Editing a nanobody against an Alkalimarinus DUF4123 protein

The target is a DUF4123 domain-containing protein from Alkalimarinus: MSSLKSDLQLATLVLSETDAFDYLLIDGVKMEPVLQWVYQHIDNPEWYPLYKNTRYQDVLDISPCLVKVSIESDILHLFESELGPKGAAIWLRSPYELEVLGSTLSRLLWITTEDGRYLHYRFYDPTSLSRLMPALTSDECAELYRGTESITWFNAQQQSWQKMTLPKTEAPLPQPSDLVFKPQWLDALLTANE

The starting binder is a nanobody, numbered sequentially along its chain: EVQLVESGGGLVQAGGSLRLSCAASGSTFSKEPRRWYRQAPGKQRELVASIRSSGRTYYVDSVKGRFTISRDNAENTLYLQMNSLKPEDTAVYYCWDLIDYYTMEFYWGQGTQVTVSS

This is the structural model for those sequences.
């Protein structure tokens, strides 16, 4: 169902297989200032700050920023040469429009642990993706990342591009809820330096 | 437990200068980045300047060349030197510290008023 692929060449992984939209999700702290970068490189950009309508709405300028892009644009080259290797962005494909996908992904930003701690989760961090994705079952991937068709990022430890493809589902998009992380998922994330 | 206190605001005539300070107390871990924001009456809070532990800085276009952000890590203090002040710089200025990047924990200061008269 879910599948993880790795390749030295990004182009092998980002081929379009469906009628889905392409997005960058840009780390607003690593790409300071994210909106200046967006407006410099994309004409009439469509973007959604994931902190919108959240407890962090007062700091939208550091928000992870979802940006609608095209695989045929110069943006793919910038992702390959700079943003991806720096860990500043990931590439998403989704059948959902910008605001629907953005609000769905915003719900991943805060998690609850089984012992009741409430944590901000940087699900868009390539290091976190590289550590968590191998620890998830297909069903767990689909639960966590529902609304996305695929996620592509650079794994700095392996120096390779990675892509997780998620199964198409008839299930509705997730509702607002506490996302409870299993201890082994936290162990995968927290035993690293990040 | 982290507290940020701004000082150095006040009334100044256009073309004048002010230096803002932000003293931080309590435990701070990453301190990256540290920033100044401002909020004019009836407007949304906006970023003014940002500085990282490496010394790398960012300024919004409206203040570039006039304002200088700096930090003193030994005294845990952030500064904003504001030169060639204009009436449109009138705002409450806030410091902001990202304390822990991994959890995205940050703190705001209380704010200091800057008023620029023509």
């Amino acid at each position: 169902m879910s599948s993880l692929k790795s390749d030295l060449q990004l182009a092998t992984l980002v081929l379009s297989e469906t009628d889905a939209f392409d997005y960058l999700l840009i780390d607003g702290v690593k790409m300071e200032p994210v909106l200046q970068w967006v407006y410099q490189h994309i004409d009439n950009p469509e973007w959604y700050p994931l902190y919108k309508n959240t407890r962090y709405q007062d700091v939208l300028d550091i928000s992870p920023c979802l940006v609608k892009v095209s695989i045929e644009s110069d943006i793919l080259h910038l992702f390959e040469s700079e943003l991806g290797p720096k860990g500043a962005a990931i590439w998403l494909r989704s059948p959902y429009e910008l605001e629907v996908l953005g609000s769905t992904l915003s719900r991943l930003l805060w998690i609850t642990t089984e012992d009741g701690r409430y944590l901000h989760y940087r699900f868009y961090d390539p290091t976190s993706l590289s550590r968590l994705m191998p620890a998830l079952t297909s069903d767990e991937c689909a639960e966590l990342y529902r609304g996305t068709e695929s996620i592509t990022w650079f794994n700095a430890q392996q120096q390779s591009w990675q892509k997780m493809t998620l199964p198409k589902t008839e299930a509705p998009l997730p509702q607002p809820s506490d996302l409870v992380f299993k201890p082994q998922w936290l162990d995968a994330l927290l035993t690293a330096n990040e | 437990e982290v507290q940020l206190v701004e000082s150095g605001g006040g009334l100044v005539q256009a073309g004048g200068s002010l230096r803002l300070s932000c003293a931080a107390s309590g435990s701070t871990f990453s301190k990256e980045p540290r920033r100044w924001y401002r909020q004019a009456p009836g407007k949304q809070r906006e970023l003014v300047a940002s500085i990282r532990s490496s010394g790398r800085t960012y300024y919004v276009d409206s203040v570039k060349g006039r304002f200088t952000i700096s930090r003193d890590n030994a005294e845990n203090t952030l500064y904003l030197q504001m030169n060639s002040l204009k009436p449109e710089d009138t705002a409450v200025y806030y410091c902001w510290d990202l304390i822990d990047y991994y959890t995205m924990e940050f703190y705001w200061g209380q704010g200091t008023q800057v008023t620029v008269s023509s």

All structures and binding effects described here are computed predictions rather than measurements.

Is the R35F variant an improvement over the starting design? No, it is predicted to be far worse. The binder's Arg35, in CDR1, forms salt bridges with the target's Glu32 and Asp61. Phenylalanine cannot pair with these acids, which may be why no reliable binding pose emerges. The starting design remains the template, the best design so far, on which each step builds.

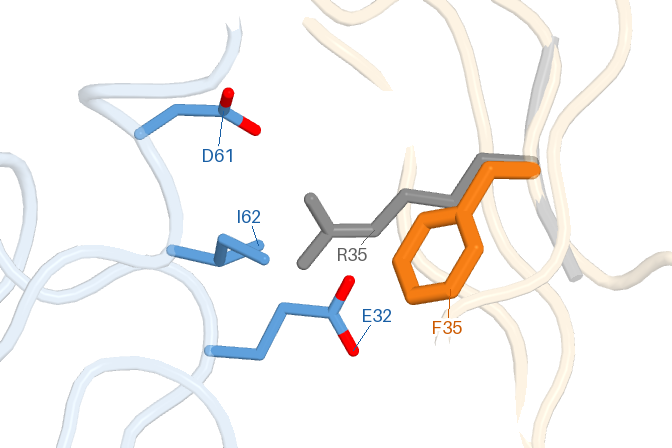
R35F, laid onto the earlier pose, with the old side chain gray, the new one orange, and target Glu32, Asp61 and Ile62 blue. These views use one predicted model apiece and draw its polar contacts as dashes; the text follows the consensus of the predictions, so the two can differ.

Would F106M make the binder worse or better? Neither, by prediction, so the template stays. Methionine at this CDR3 position rests against the target's Tyr56 and Val59 just as phenylalanine does, apparently an even trade of hydrophobic side chains.

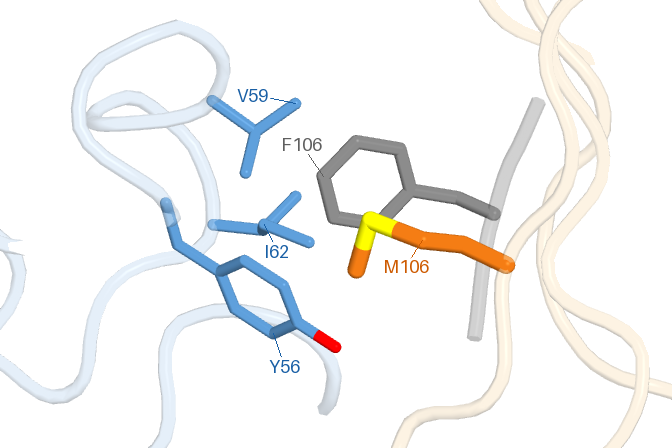
F106M beside target Tyr56, Val59 and Ile62.

Does Y101L with F106Y outperform the template? No, predicted performance is on par, and the pair is not kept. In CDR3, Leu101 gives up tyrosine's hydrogen bonds to the target's Asp27 and Arg122, while Tyr106 adds one to the target's Asp58. A loss and a gain may be cancelling.

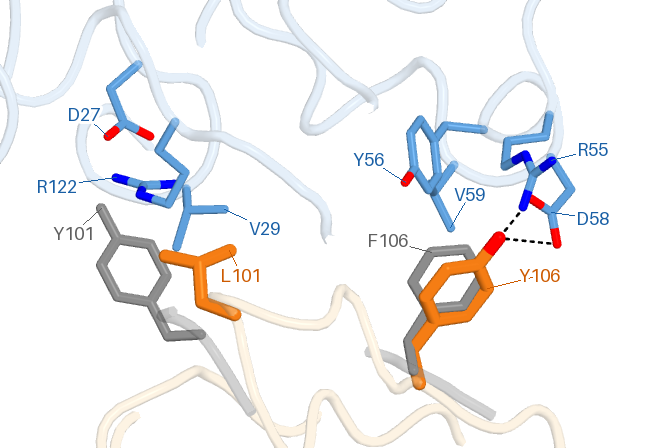
Y101L and F106Y with target Asp27, Asp58 and Arg122.

Does P33I with Y102D improve affinity? Yes, predicted affinity improves, and both edits enter the template. In CDR3, Tyr102 only grazes the target, whereas Asp102 forms a salt bridge with its Arg122. In CDR1, Ile33 makes little contact, like the proline before it. The new charge pair is a plausible cause, but this step cannot separate the edits.

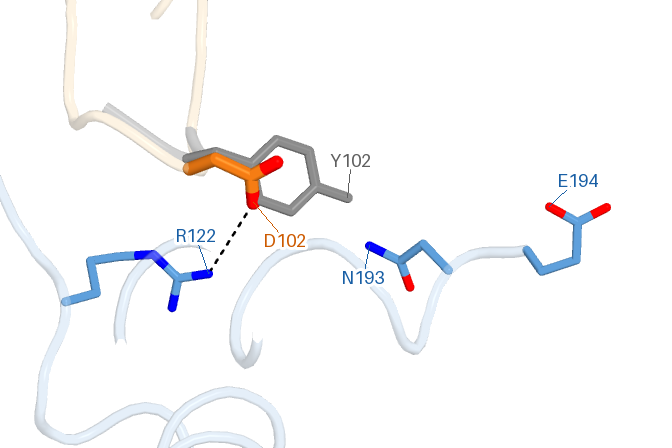
Y102D near target Arg122, Asn193 and Glu194.

Does M104L push affinity up or down? Down, in the prediction. Met104 in CDR3 lies against the target's Val29, Ile62, His120 and Arg122, while leucine keeps His120 and shifts toward Tyr51 and Tyr56. The flexible, unbranched methionine may fit this surface more easily.

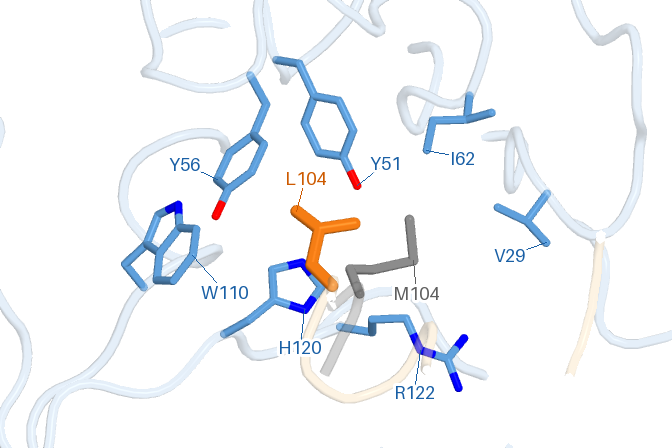
M104L among target Val29, Tyr51, Tyr56, Ile62 and His120.

Is Y101L with F106L an improvement over the template? No, it is a large predicted setback, and the variant cannot be placed with confidence. The edits remove the ring that hydrogen-bonds to the target's Asp27 and Arg122 and the ring that covers its Tyr56 and Val59. Leu101 is tolerated alongside Tyr106 in the earlier step, so losing both aromatics may be the problem.

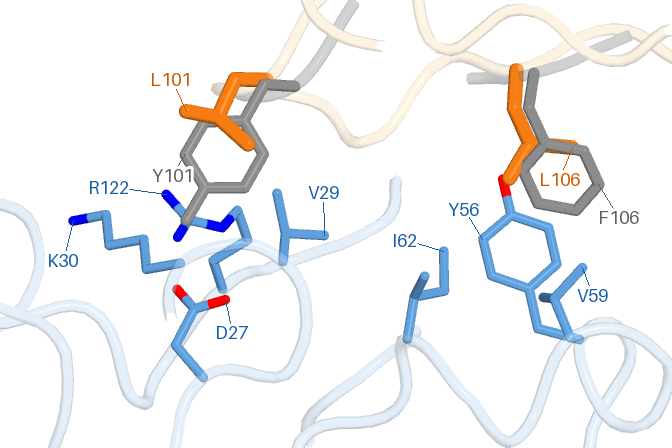
Y101L and F106L with target Asp27, Tyr56, Val59 and Arg122.

Would E32I with Y101E make binding worse or better? Worse, as modelled. Binder position 32, in CDR1, has no stable contact before or after. Glu101 merely brushes the target's Val29 and Arg122 and loses tyrosine's hydrogen bonds. An acid may also be unwelcome near the target's Asp27, though either edit could contribute.

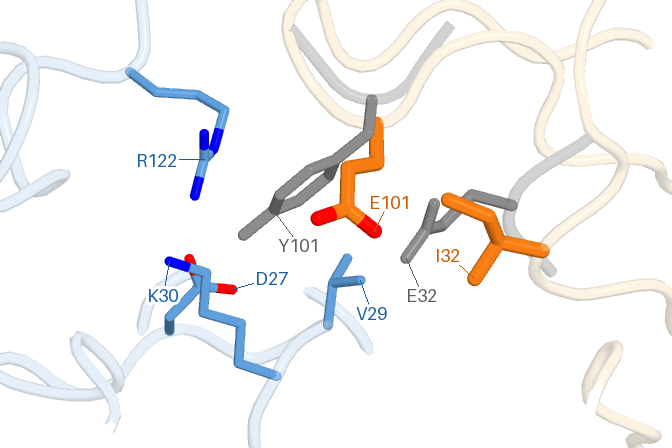
Y101E and E32I with target Asp27, Val29, Lys30 and Arg122.

Is it correct to say that F106Y alone outperforms the template? It is: predicted binding improves, and the edit is carried forward. Tyr106 preserves the ring's contacts with the target's Tyr56 and Val59 and adds packing and a hydrogen bond to Asp58, probably the benefit of its hydroxyl. Elsewhere, the binder's Tyr101 switches its hydrogen bonding from target Arg122 to Tyr124, and the backbone of binder Asp102 bonds to target His120.

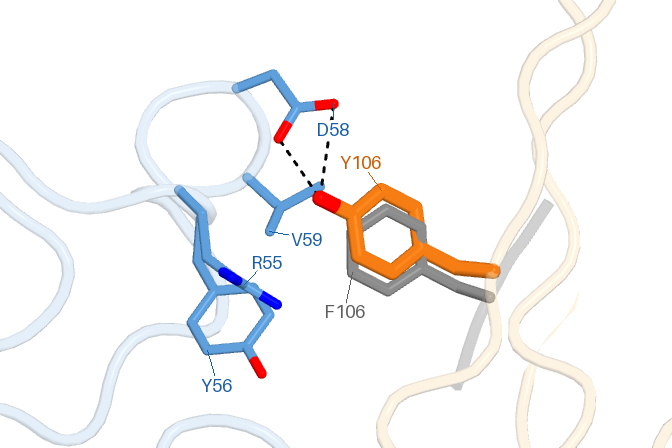
F106Y beside target Tyr56, Asp58 and Val59.

Does E32L improve affinity? No, computed affinity drops. The binder's Glu32 has no steady partner on the target, and leucine only skims the target's Val29. The contacts do not explain this loss.

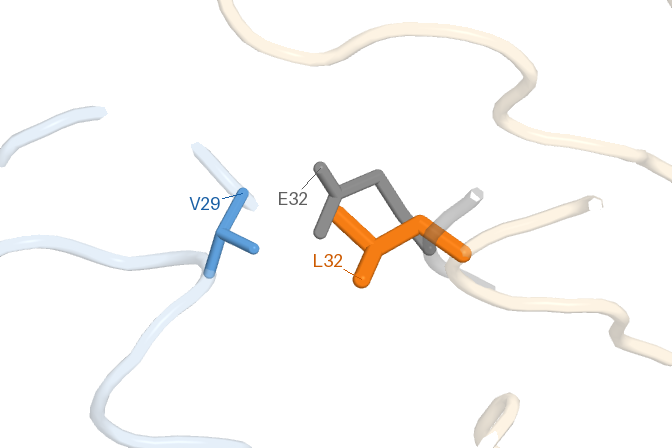
E32L near target Val29.

Does L98I move affinity up or down? Sharply down, by prediction. Leu98 in CDR3 sits against the target's Val29, whereas isoleucine holds no lasting contact, and the backbone bond from binder Asp102 to target His120 also disappears. The side chains are equal in size, but isoleucine branches closer to the backbone, so shape seems to matter here.

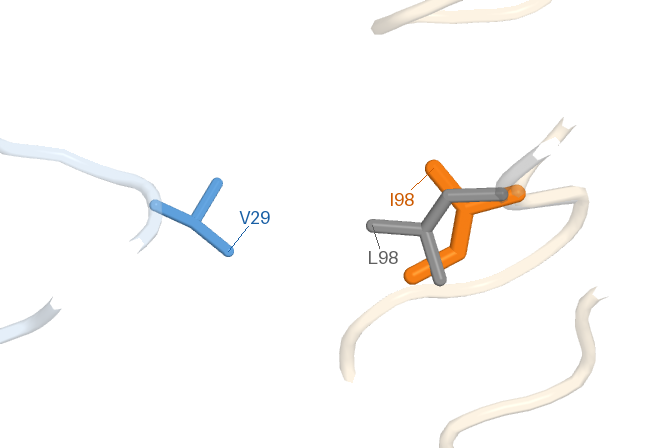
L98I beside target Val29.

Is L98S with Y101H an improvement? No, it is predicted to be much worse, with no dependable pose. Serine is small and polar where Leu98 meets the target's Val29, and histidine lacks the reach of Tyr101 toward the target's Asp27 and Tyr124. Either change could undermine this patch.

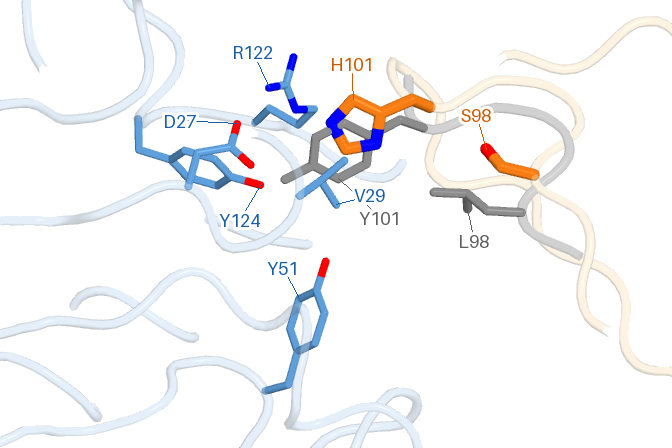
Y101H and L98S with target Asp27, Val29, Arg122 and Tyr124.

Would S50D with Y101R make the binder worse or better? Far worse, in a prediction that yields no trustworthy complex. Ser50 in CDR2 hydrogen-bonds to the target's Glu32, so aspartate would put acid beside acid. Arg101 would likewise bring positive charge near the target's Arg122. Repulsion at either site is a reasonable guess.

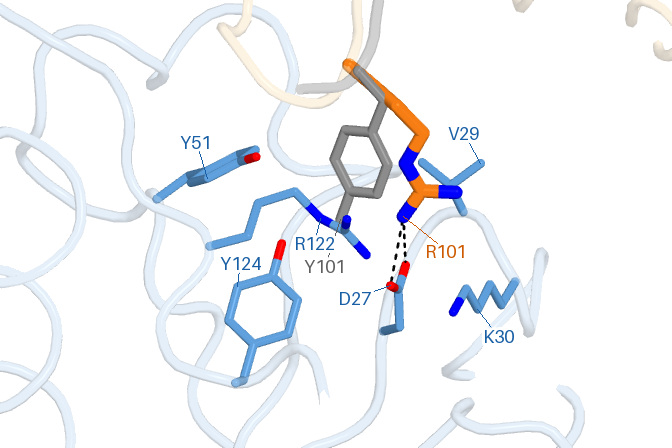
Y101R among target Asp27, Lys30, Arg122 and Tyr124.

Does S50R with Y106P outperform the template? No, it is predicted to underperform badly, and its placement is uncertain. Arginine complements the charge of the target's Glu32 but may be too bulky to replace serine. Proline removes the ring and hydroxyl that meet the target's Tyr56, Asp58 and Val59, and it could distort CDR3.

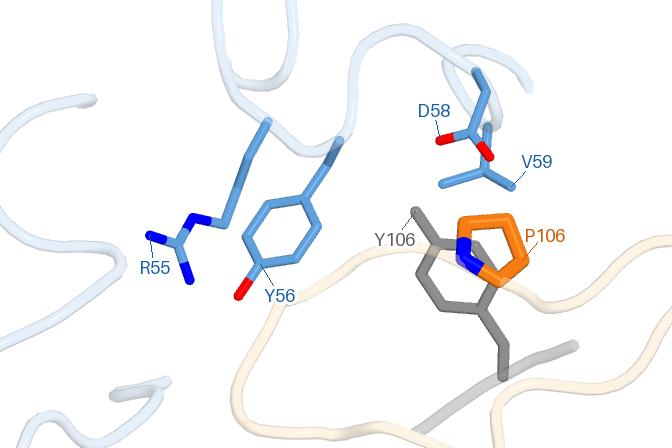
Y106P, laid onto the earlier pose, with target Tyr56, Asp58 and Val59.

Does Y106R improve affinity? No, predicted affinity falls steeply. Arg106 gains a salt bridge with the target's Asp58 but loses the packing against Tyr56 and Val59. The binder's Arg35 also loses its bridge to target Glu32, and its framework Tyr37 lets go of target Asp61. A charge pair seems a poor substitute for hydrophobic contact here.

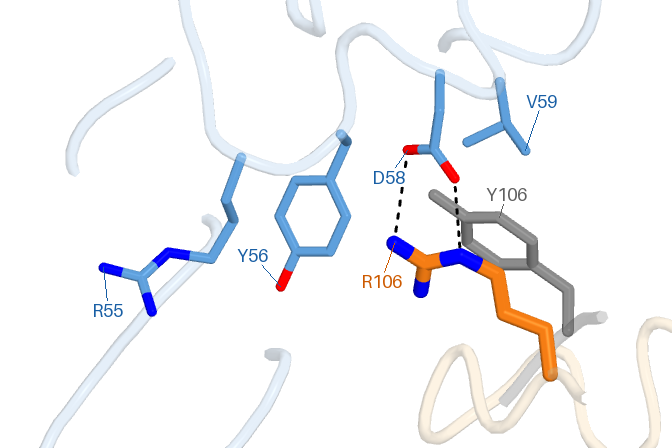
Y106R beside target Arg55, Tyr56, Asp58 and Val59.

Does R35K push affinity up or down? Up, as computed, and Lys35 joins the template. Lysine retains the salt bridges to the target's Glu32 and Asp61, and the binder's Ile33 now settles against that glutamate. The contacts change little, so the reason is uncertain, but a smaller charged group may fit better between the acids.

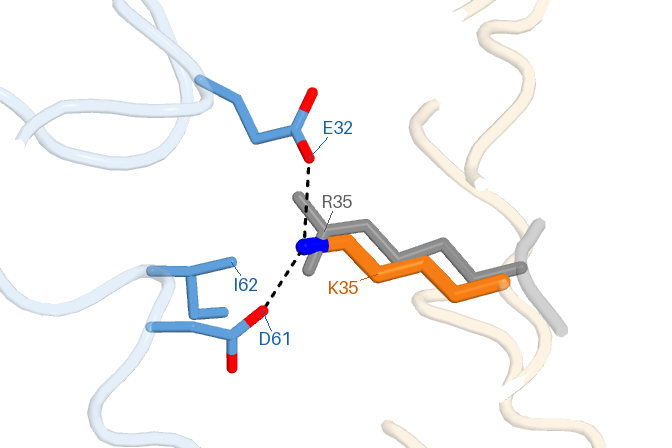
R35K with target Glu32, Asp61 and Ile62.

Is I33R an improvement over this template? No, predicted binding is far poorer. Arg33 forms a salt bridge with the target's Glu32, where isoleucine only packs, and hydrogen-bonds to the backbone of target Val29. However, the binder's Ser50 and Arg52 lose their hydrogen bonds to those same partners. The newcomer appears to displace useful CDR2 contacts.

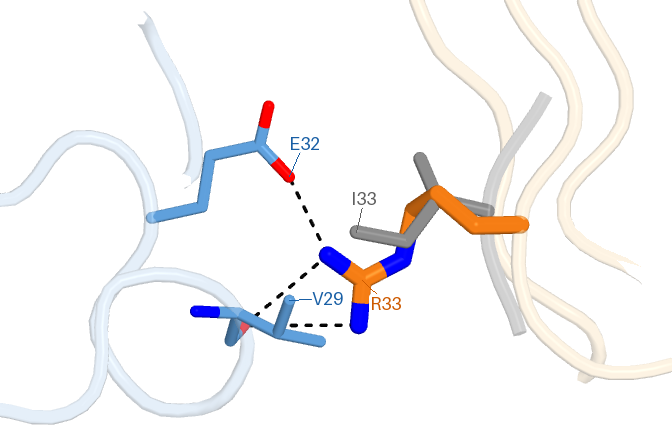
I33R beside target Val29 and Glu32.

Would Y106I make binding worse or better? Worse, according to the prediction. Isoleucine offers hydrophobic contact to the target's Tyr56 and Val59 but cannot hydrogen-bond to its Asp58. This supports the idea that tyrosine suits the position by doing both jobs.

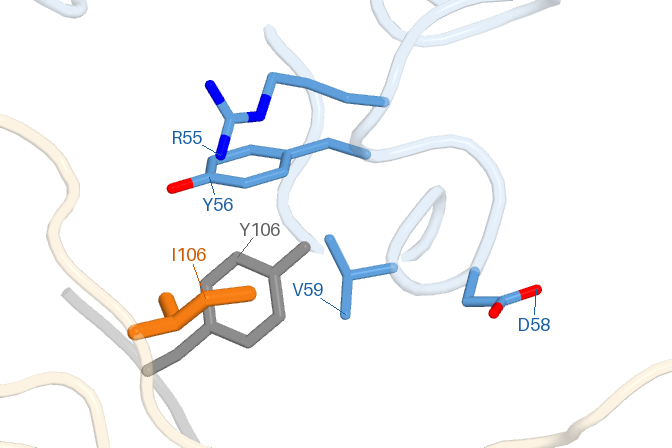
Y106I with target Tyr56, Asp58 and Val59.

Does K35H with Y101D outperform the template? No, it is predicted to fall far short, with no convincing bound arrangement. Histidine is shorter than lysine and mostly uncharged, so it probably pairs poorly with the target's Glu32 and Asp61. Asp101 removes a ring and puts negative charge near the target's Asp27. The share of each edit is unknown.

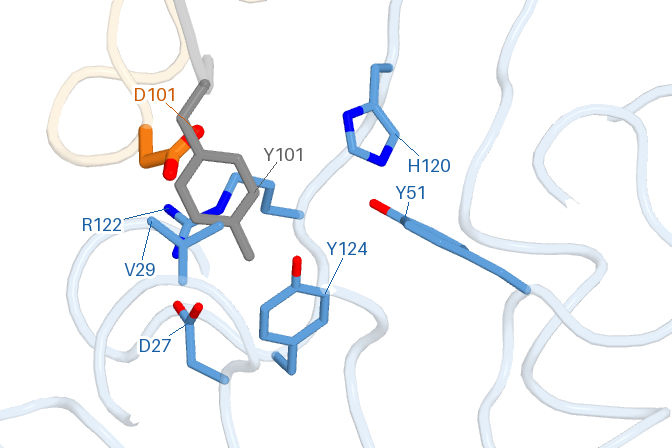
Y101D among target Asp27, Val29, Arg122 and Tyr124.

The best design overall carries P33I, R35K, Y102D and F106Y, and is predicted to bind far better than the start: EVQLVESGGGLVQAGGSLRLSCAASGSTFSKEIRKWYRQAPGKQRELVASIRSSGRTYYVDSVKGRFTISRDNAENTLYLQMNSLKPEDTAVYYCWDLIDYDTMEYYWGQGTQVTVSS

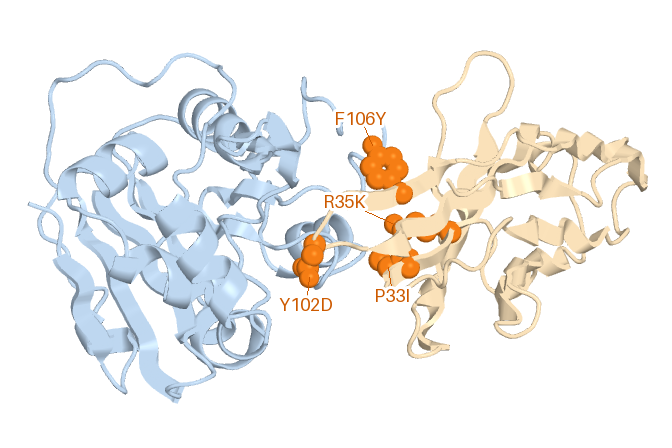
The final complex, with the target pale blue, the binder pale orange and the side chains changed from the start as orange spheres.

The predictions favor a binder that meets the target's acids with well-placed charges and hydroxyls. At binder position 35 that means a positive side chain, preferably lysine, bridging target Glu32 and Asp61, with hydrogen bonds from binder Ser50 and Tyr37 in support. In CDR3 they favor tyrosines at 101 and 106, which combine packing with hydrogen bonds to target Asp27 and Asp58, respectively. They also prefer leucine at 98, against target Val29, and methionine at 104. Binder Asp102, facing target Arg122, is favored together with Ile33.

The changes to avoid, by these predictions, are removing the charge at 35, altering the hydrophobic shapes at 98 and 104, giving up the tyrosines at 101 and 106, and making binder position 32 hydrophobic. Arginine at 33 or 106 is also disfavored: each gains a salt bridge, but established contacts are lost around it.